# Nanobody variants against a DUF2442 domain protein

The target is a DUF2442 domain-containing protein from Gammaproteobacteria.

Target sequence: MTLPKVSTVIAKPGYILVLKFTDGKTGEVCIAESLHGPLFEPLRKPENFLLAAVDDFGAVYWPLPECNHTPDYAPDALYRMLG

Starting nanobody, numbered sequentially along the chain: QVQLVESGGGLVQAGGSLRLSCAASGRSFRILSSGWFRQAPGKEREFVAVVIWEDGSTDYAHSVKGRFTISRDNAKNTVYLQMNSLKPEDTAVYYCAVQVERPRGQSRYYWGQGTQVTVSS

This is the structural model for those sequences.
């Protein structure tokens, strides 16, 4: 059993991530309820949220230039949200 | 590598129009999304508009809705920003950003160097 990996992410307005996984599963998830606390609150700004990208490990992250800490989202959590 | 060429900025009087272009070039790349951001002197960079390449869906900052239109040309790998009814507060350096798919689904953003838009009263 292998861990899910995101192959493609596109952020849409309304805190929506359009996802494709390496196993071919696709879908959209709304992560608005996750965007709280010091790490994730900055993503409520569209200029930050829309920068979602995929790292070398298949996780979604946001390369925010003003933060030393980079928000990320575990691919297995996102996979479960597609349900 | 992907290179971005921005054009179309300049000086315009209030009420006027400008059209910005941002052309992406390079070897073996696919655009996922693109957008425009702007930064006025002494202010934070702000989001202006975004277009999703696959389905053409768009969104805009509230301050520009109804006045600005983002569009793209798939064949030319070019994103446009049509700016109508320009106001002095639209004065800023405008940056395009292009999200590019890399092999095996990794993605990377490329940024233009910026083009100045100045709106005089």
């Amino acid at each position: 059993m292998t861990l899910p990996k995101v192959s493609t992410v596109i952020a849409k307005p309304g805190y929506i991530l359009v996802l494709k996984f390496t196993d071919g599963k696709t879908g959209e998830v709304c992560i608005a309820e996750s965007l709280h606390g010091p790490l994730f609150e900055p993503l409520r700004k569209p200029e930050n949220f829309l920068l979602a990208a995929v790292d070398d490990f298949g996780a979604v992250y946001w390369p925010l230039p003003e933060c030393n800490h980079t928000p990320d989202y575990a691919p297995d959590a996102l996979y479960r949200m597609l349900g | 590598q992907v290179q971005l060429v921005e054009s179309g900025g300049g000086l315009v009087q209030a009420g006027g129009s400008l059209r910005l272009s941002c052309a992406a070039s390079g070897r073996s790349f696919r655009i996922l999304s693109s957008g425009w951001f702007r930064q006025a002197p002494g202010k934070e960079r702000e989001f202006v508009a975004v277009v999703i390449w696959e389905d053409g869906s768009t969104d805009y900052a509230h301050s520009v809705k109804g006045r600005f239109t983002i569009s793209r040309d798939n064949a030319k790998n070019t994103v446009y920003l049509q700016m109508n009814s320009l106001k002095p507060e639209d004065t800023a350096v405008y940056y395009c950003a292009v999200q590019v798919e890399r092999p095996r689904g990794q993605s990377r953003y490329y940024w233009g160097q910026g083009t100045q838009v100045t709106v005089s009263s």

All structures and outcomes here are computed, so each verdict comes from a prediction rather than an experiment.

## 1. Val50Thr + Tyr109Trp

The binder's Val50, in CDR2, rests against target Pro13. Tyr109, in CDR3, contacts target Leu51 and hydrogen-bonds to the backbone of target Leu50.

The variant scores above the starting design and becomes the baseline. Trp109 keeps the Leu51 contact but bonds to the backbone of target Leu51 and Ala52, while Thr50 only grazes target Leu50. The indole may suit this helix end, although the two mutations cannot be credited separately.

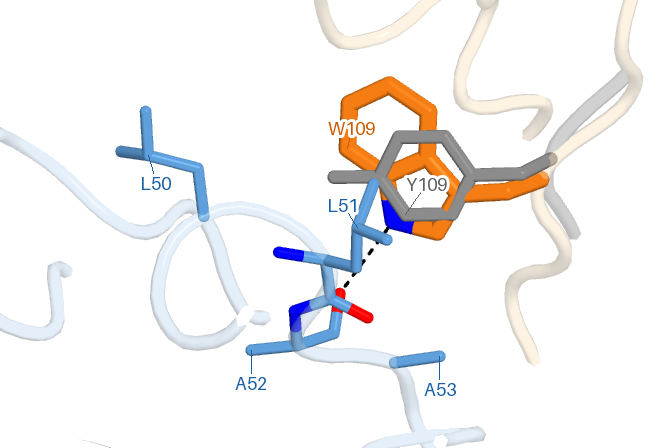
Tyr109Trp beside target Leu50 to Ala53, with the old side chain gray, the new one orange and the target blue. These views use one predicted model apiece and draw its polar contacts as dashes; only those that persist from model to model count as bonds in the text.

## 2. Asp59Gly + Gln99Lys

Asp59, in CDR2, lies against target Pro13, and Gln99, in CDR3, hydrogen-bonds to the backbone of target Val9.

This pair scores below the baseline. Lys99 bonds to the backbone of target Val9 and Ala52, but Gly59 makes no lasting contact. Binder Leu32 and Ile52 also lose packing, so the cost may be a looser fit along the target's Thr8 to Pro13 stretch.

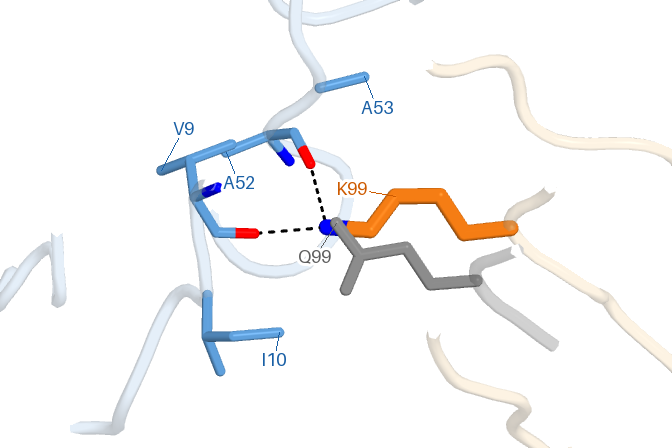
Gln99Lys with target Val9, Ile10, Ala52 and Ala53.

## 3. Trp109Pro

Trp109 covers target Leu51 and bonds to the backbone there and at Ala52.

Proline scores far below the baseline, and no reliable pose emerges. It has neither a broad aromatic face nor a hydrogen-bond donor, and it restricts the backbone, any of which could explain the drop.

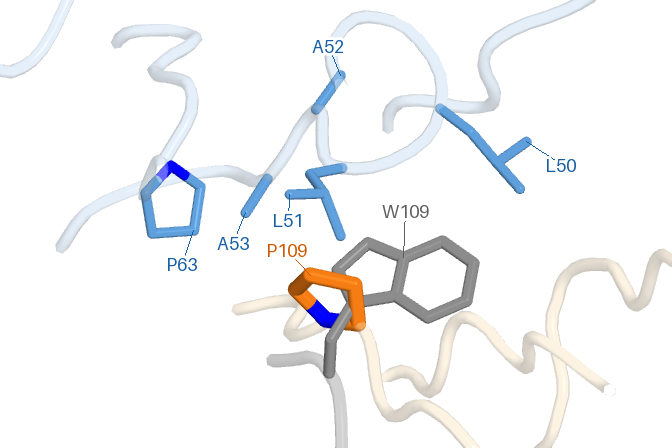
Trp109Pro near target Leu50 to Ala53 and Pro63.

## 4. Leu32His

Leu32, in CDR1, sits against Thr8 and Ile10 on a target strand.

The variant scores below the baseline. His32 only brushes those residues, and a new hydrogen bond from binder Arg45 to target Asn48 does not compensate. A flat, polar imidazole probably fits this surface less well than leucine.

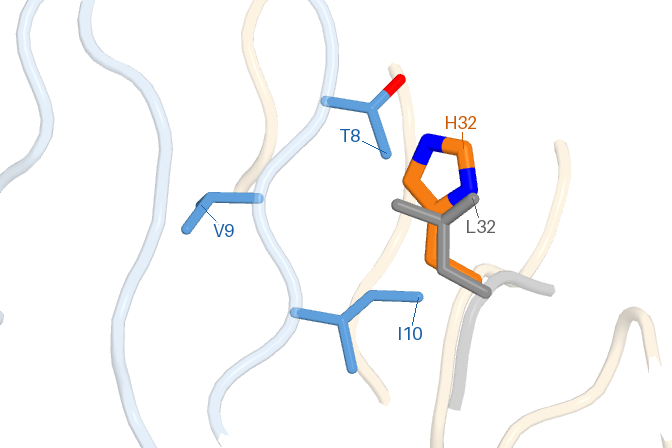
Leu32His beside target Thr8, Val9 and Ile10.

## 5. Gln106Asn

Gln106, in CDR3, makes only glancing contact with target Val54, Asp55 and Asp56.

Asparagine scores above the baseline and is carried forward. Asn106 hydrogen-bonds to Asp56 in a target loop, suggesting that the shorter side chain positions its amide better. Elsewhere, binder Arg45 gains a bond to target Asn48, while Leu32 loses its packing against target Ile10.

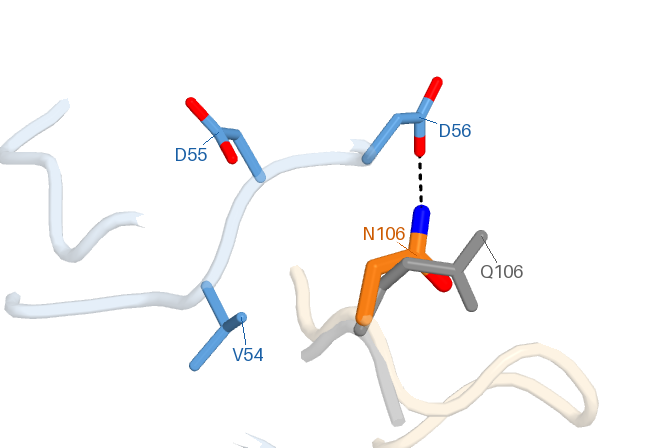
Gln106Asn with target Val54, Asp55 and Asp56.

## 6. Gly105Asp + Ser107Ala

In CDR3, Gly105 skims target Ser7 and Val54. Ser107 hydrogen-bonds to the Val54 backbone through both its main chain and its hydroxyl.

The result scores far below the baseline. Ala107 loses these bonds, and Asp105 finds no stable partner. Removing the hydroxyl may loosen the pairing with the target strand, though a new negative charge near target Asp55 and Asp56 could also hurt.

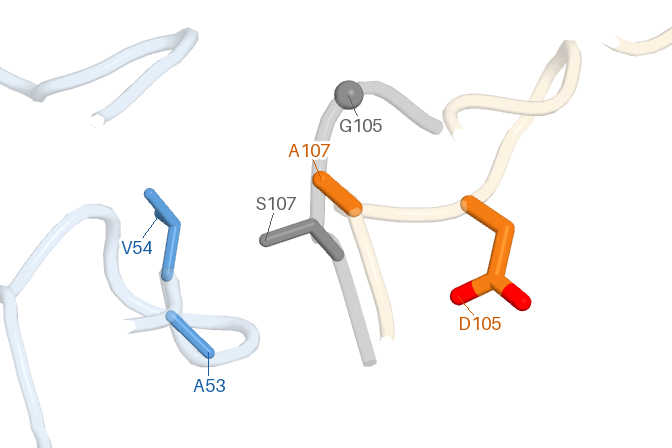
Gly105Asp + Ser107Ala with target Ala53 and Val54.

## 7. Gly105Ser + Trp109Met

Gly105 lightly touches target Ser7 and Val54, while Trp109 engages target Leu51 and Ala52.

This variant scores far below the baseline and yields no dependable pose. Methionine is hydrophobic but lacks the indole's ring and NH, and serine may limit the loop's flexibility. Their contributions cannot be separated.

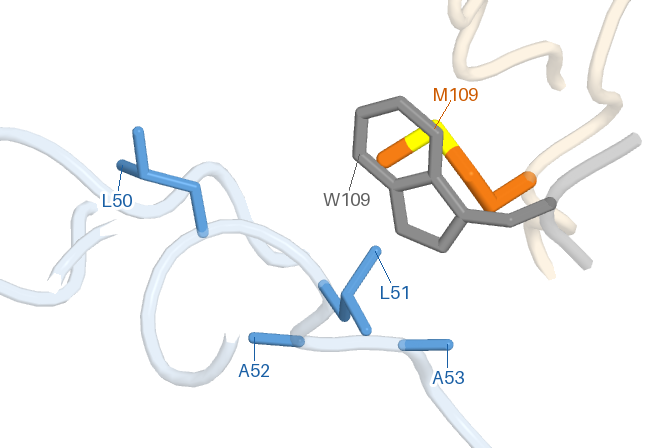
Trp109Met near target Leu50 to Ala53.

## 8. Asp59Leu + Asn106Arg

Asp59 contacts target Pro13, and Asn106 hydrogen-bonds to target Asp56.

Together the mutations score far below the baseline. Leu59 still meets Pro13 and Arg106 forms a salt bridge with Asp56, so the local contacts do not explain the fall. However, binder Phe37 and Arg45 lose contacts with target Glu47 and Asn48, perhaps because the binder shifts.

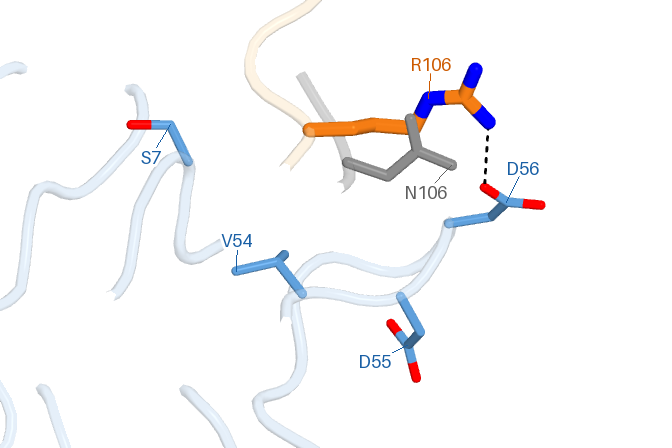
Asn106Arg with target Ser7 and Val54 to Asp56.

## 9. Gly105Ser + Trp109Phe

Gly105 grazes target Ser7 and Val54; Trp109 supplies both packing and hydrogen bonds around target Leu51.

The combination scores far below the baseline. Phe109 retains the packing but has no side-chain donor, and Ser105 holds no contact. Binder Gln99 also loses its bond to target Ala52. An aromatic ring alone may be insufficient, although Ser105 again confounds the comparison.

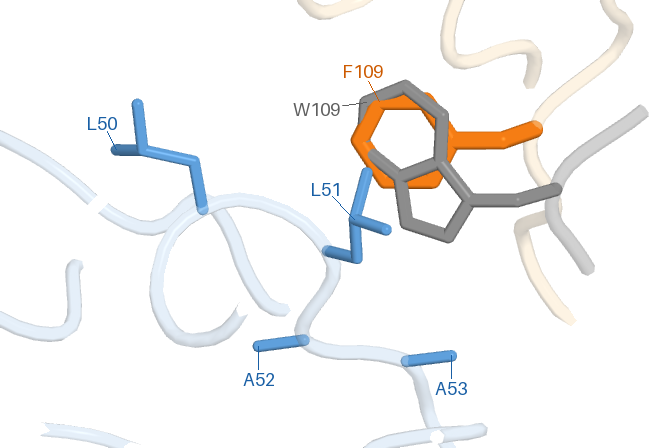
Trp109Phe beside target Leu50 to Ala53.

## 10. Ile52Trp + Ser107Val

Ile52, in CDR2, lies against Ile10 and Lys12 on a target strand, and Ser107 pairs with target Val54.

The variant scores far below the baseline, with no trustworthy pose. Valine removes a hydroxyl and tryptophan adds considerable bulk, so lost bonding and crowding are both plausible causes.

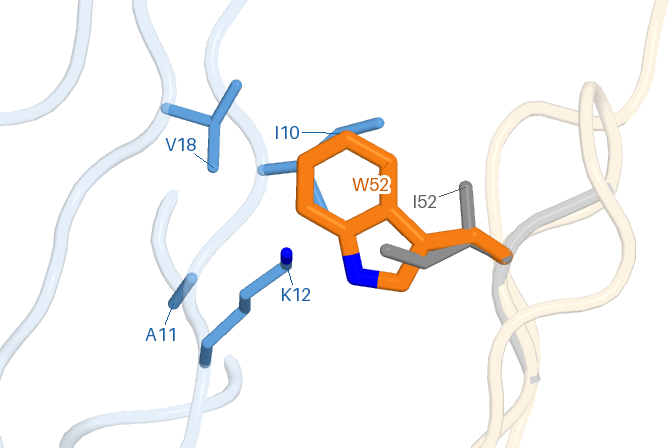
Ile52Trp, with the variant laid onto the baseline's pose, near target Ile10, Ala11, Lys12 and Val18.

## 11. Ile52Trp + Gly105Trp

Ile52 contacts target Ile10 and Lys12, whereas Gly105 hardly reaches target Ser7 and Val54.

With both tryptophans, the design scores far below the baseline. Trp52 keeps the old contacts, reaches target Pro13 and bonds to the backbone of target Ala11, while Trp105 lies against Ser7. These added contacts do not account for the outcome; strain from replacing glycine is one possibility.

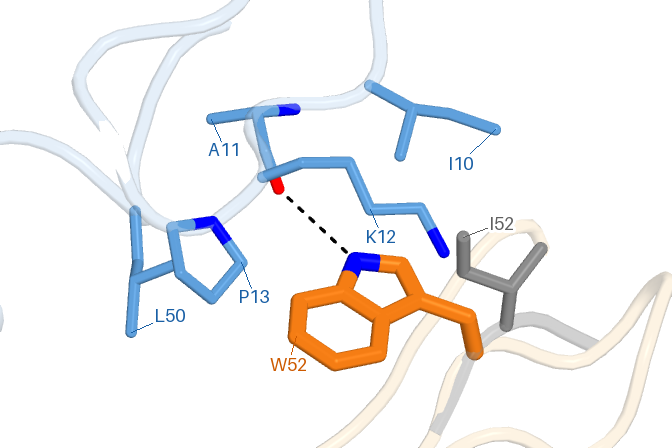
Ile52Trp with target Ile10 to Pro13 and Leu50.

## 12. Gln99Leu + Ser107Ile

Gln99 hydrogen-bonds to the backbone of target Val9 and Ala52, and Ser107 to that of target Val54.

This pair scores far below the baseline. Leu99 rests on target Ala53, and Ile107 contacts target Thr8 and Val54 while keeping the main-chain pairing. Both side chains lose their hydrogen bonds, which suggests that hydrophobic contact is a poor substitute beside these backbone groups.

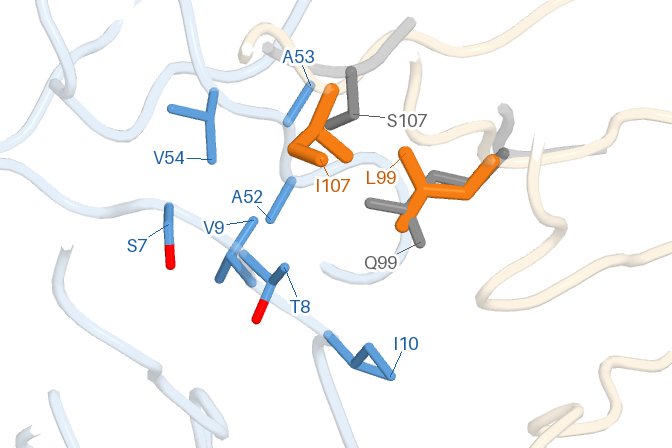
Gln99Leu + Ser107Ile among target Ser7 to Ile10 and Ala52 to Val54.

## 13. Asn106Tyr + Ser107Asn

Asn106 bonds to target Asp56, and its neighbor Ser107 to the backbone of target Val54.

The variant scores below the baseline. Asn107 preserves the Val54 bonds and adds one to the backbone of target Ser7, but Tyr106 merely leans on Asp56. The missing Asp56 bond may be the cost, along with the lost link between binder Arg45 and target Asn48.

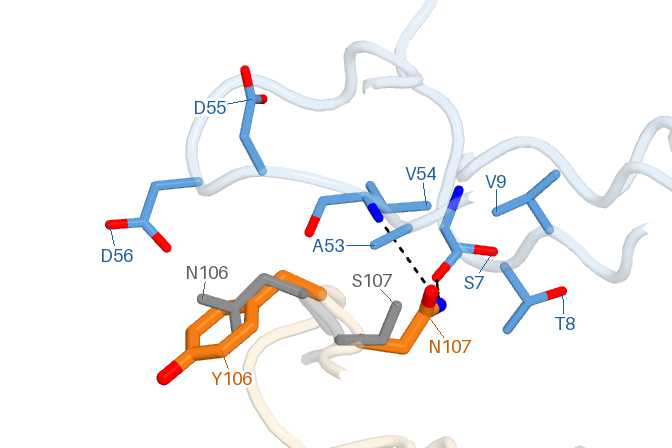
Asn106Tyr + Ser107Asn with target Ser7 to Val9 and Ala53 to Asp56.

## 14. Ile52Gly + Asn106Thr

Ile52 covers target Ile10 and Lys12, and Asn106 donates a hydrogen bond to target Asp56.

These mutations score far below the baseline. Gly52 loses the packing, and Thr106 touches target Asp55 and Asp56 without bonding. Weakening two separate sites probably outweighs a new bond from binder Ser57 to target Lys12.

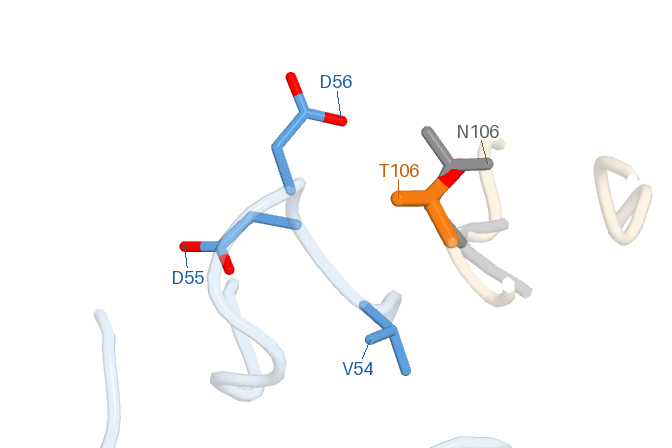
Asn106Thr beside target Val54, Asp55 and Asp56.

## 15. Ser107Tyr

Ser107 sits close against the target strand, bonded to the Val54 backbone.

Tyrosine scores far below the baseline, and the model cannot place the binder with confidence. This single mutation shows that having a hydroxyl is not enough. On a long, rigid ring, it probably cannot reach the backbone group that serine uses.

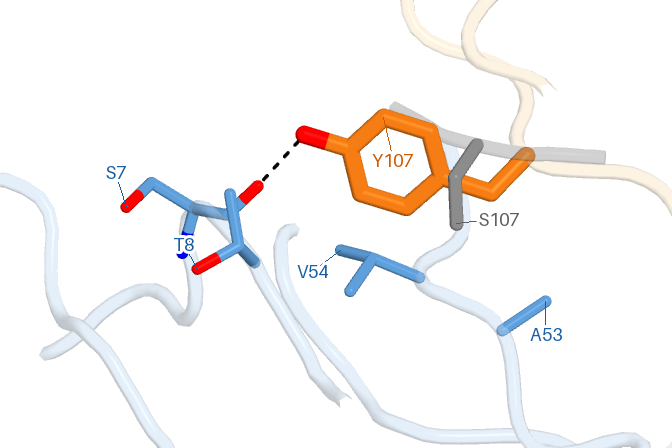
Ser107Tyr near target Ser7, Thr8, Ala53 and Val54.

## 16. Thr50Ile + Ser107Asp

Thr50 only brushes target Leu50, while Ser107 pairs with target Val54.

The variant scores below the baseline. Ile50 now packs against Leu50, but Asp107 has no consistent target contact. A carboxylate cannot donate a hydrogen bond to a backbone carbonyl, which may explain why the pairing disappears.

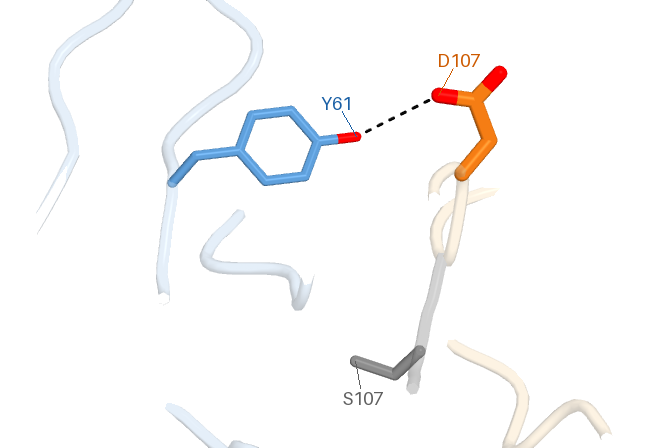
Ser107Asp near target Tyr61, with the old binder laid onto the new pose.

## 17. Ser107Met + Trp109Val

Ser107 and Trp109 hold CDR3 against the target backbone at Val54 and at Leu51 and Ala52, respectively.

This design scores far below the baseline and has no convincing pose. Neither new side chain can replace the old hydrogen bonds, and valine offers much less surface than tryptophan. Both attachment points are probably compromised.

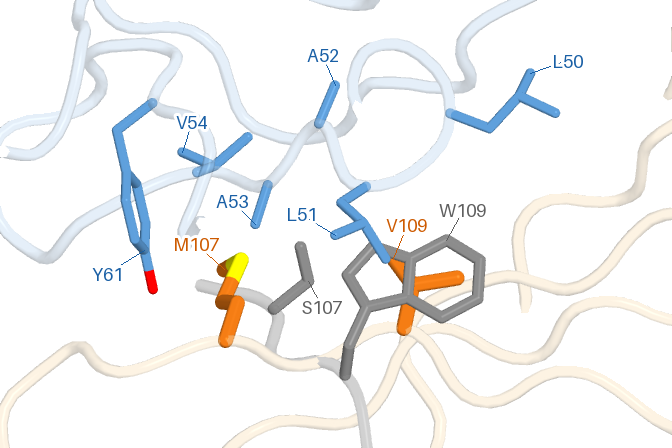
Ser107Met + Trp109Val near target Leu50 to Val54 and Tyr61.

## 18. Trp109Tyr

Trp109 lies on target Leu51 and bonds to the backbone of Leu51 and Ala52.

Restoring the original tyrosine scores far below the baseline. Tyr109 still contacts Leu51, but its hydrogen bond returns to the backbone of target Leu50. This isolates the advantage of tryptophan and suggests that it drove the gain in variant 1, probably through ring size and donor placement.

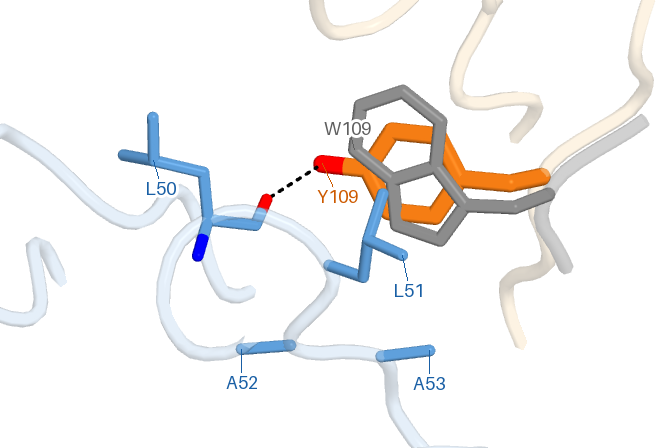
Trp109Tyr with target Leu50 to Ala53.

## 19. Ile52Tyr + Ser107Thr

Ile52 rests on target Ile10 and Lys12, and Ser107 bonds to the backbone of target Val54.

The variant scores above the baseline, and both mutations are kept. Tyr52 maintains the Ile10 and Lys12 contacts, while Thr107 preserves serine's bonds and also packs against Val54. Threonine's added methyl group is a plausible benefit, but the tyrosine ring may contribute too.

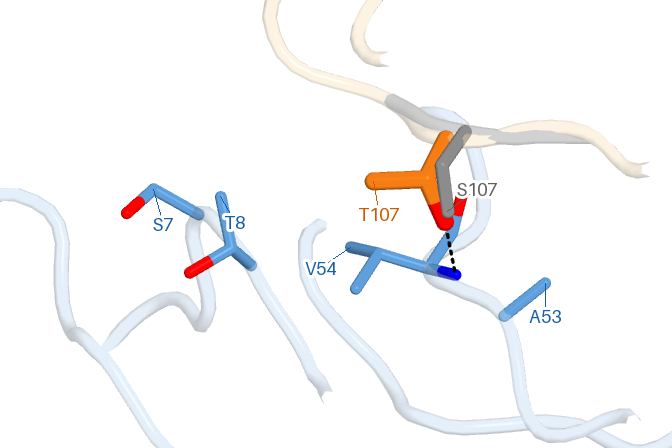
Ser107Thr with target Ser7, Thr8, Ala53 and Val54.

## What the predictions favor

Variant 19 is the best overall. It carries Val50Thr + Ile52Tyr + Gln106Asn + Ser107Thr + Tyr109Trp and scores far above the starting design, with a confidently predicted interface.

Final sequence: QVQLVESGGGLVQAGGSLRLSCAASGRSFRILSSGWFRQAPGKEREFVATVYWEDGSTDYAHSVKGRFTISRDNAKNTVYLQMNSLKPEDTAVYYCAVQVERPRGNTRWYWGQGTQVTVSS

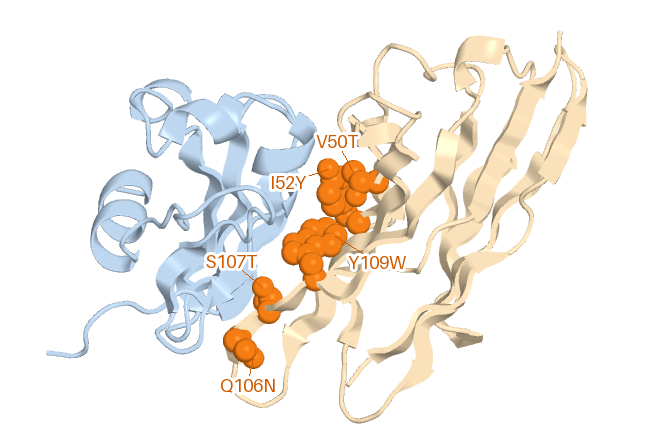
The final complex, with the target pale blue, the binder pale orange and side chains that differ from the start shown as orange spheres.

The predictions favor a CDR3 that satisfies the target's backbone while packing against it. Binder position 109 prefers tryptophan at target Leu51 and Ala52, and position 107 suits a small hydroxyl side chain at target Val54. Asn106 supplies a short amide for target Asp56. Gln99 reaches the backbone of target Val9 and Ala52, although it was never mutated alone.

Packing surrounds these bonds. Binder Leu32 meets target Thr8, Tyr52 covers target Ile10 and Lys12, and Asp59 contacts target Pro13. The framework residues Phe37, Phe47 and Trp111 lie against the target helix at Glu47, Leu50 and Leu51, and Glu44 forms a salt bridge with target Lys45; none of these four was varied.

The clearest changes to avoid are proline or tyrosine at 109, tyrosine at 107 and histidine at 32. Paired mutations also argue, less directly, against replacing Gly105, introducing glycine at 52 or 59, and placing nonpolar or acidic side chains at 107. Extra contacts or a new salt bridge do not guarantee a gain: this target appears to favor well-placed hydrogen-bond donors supported by close packing.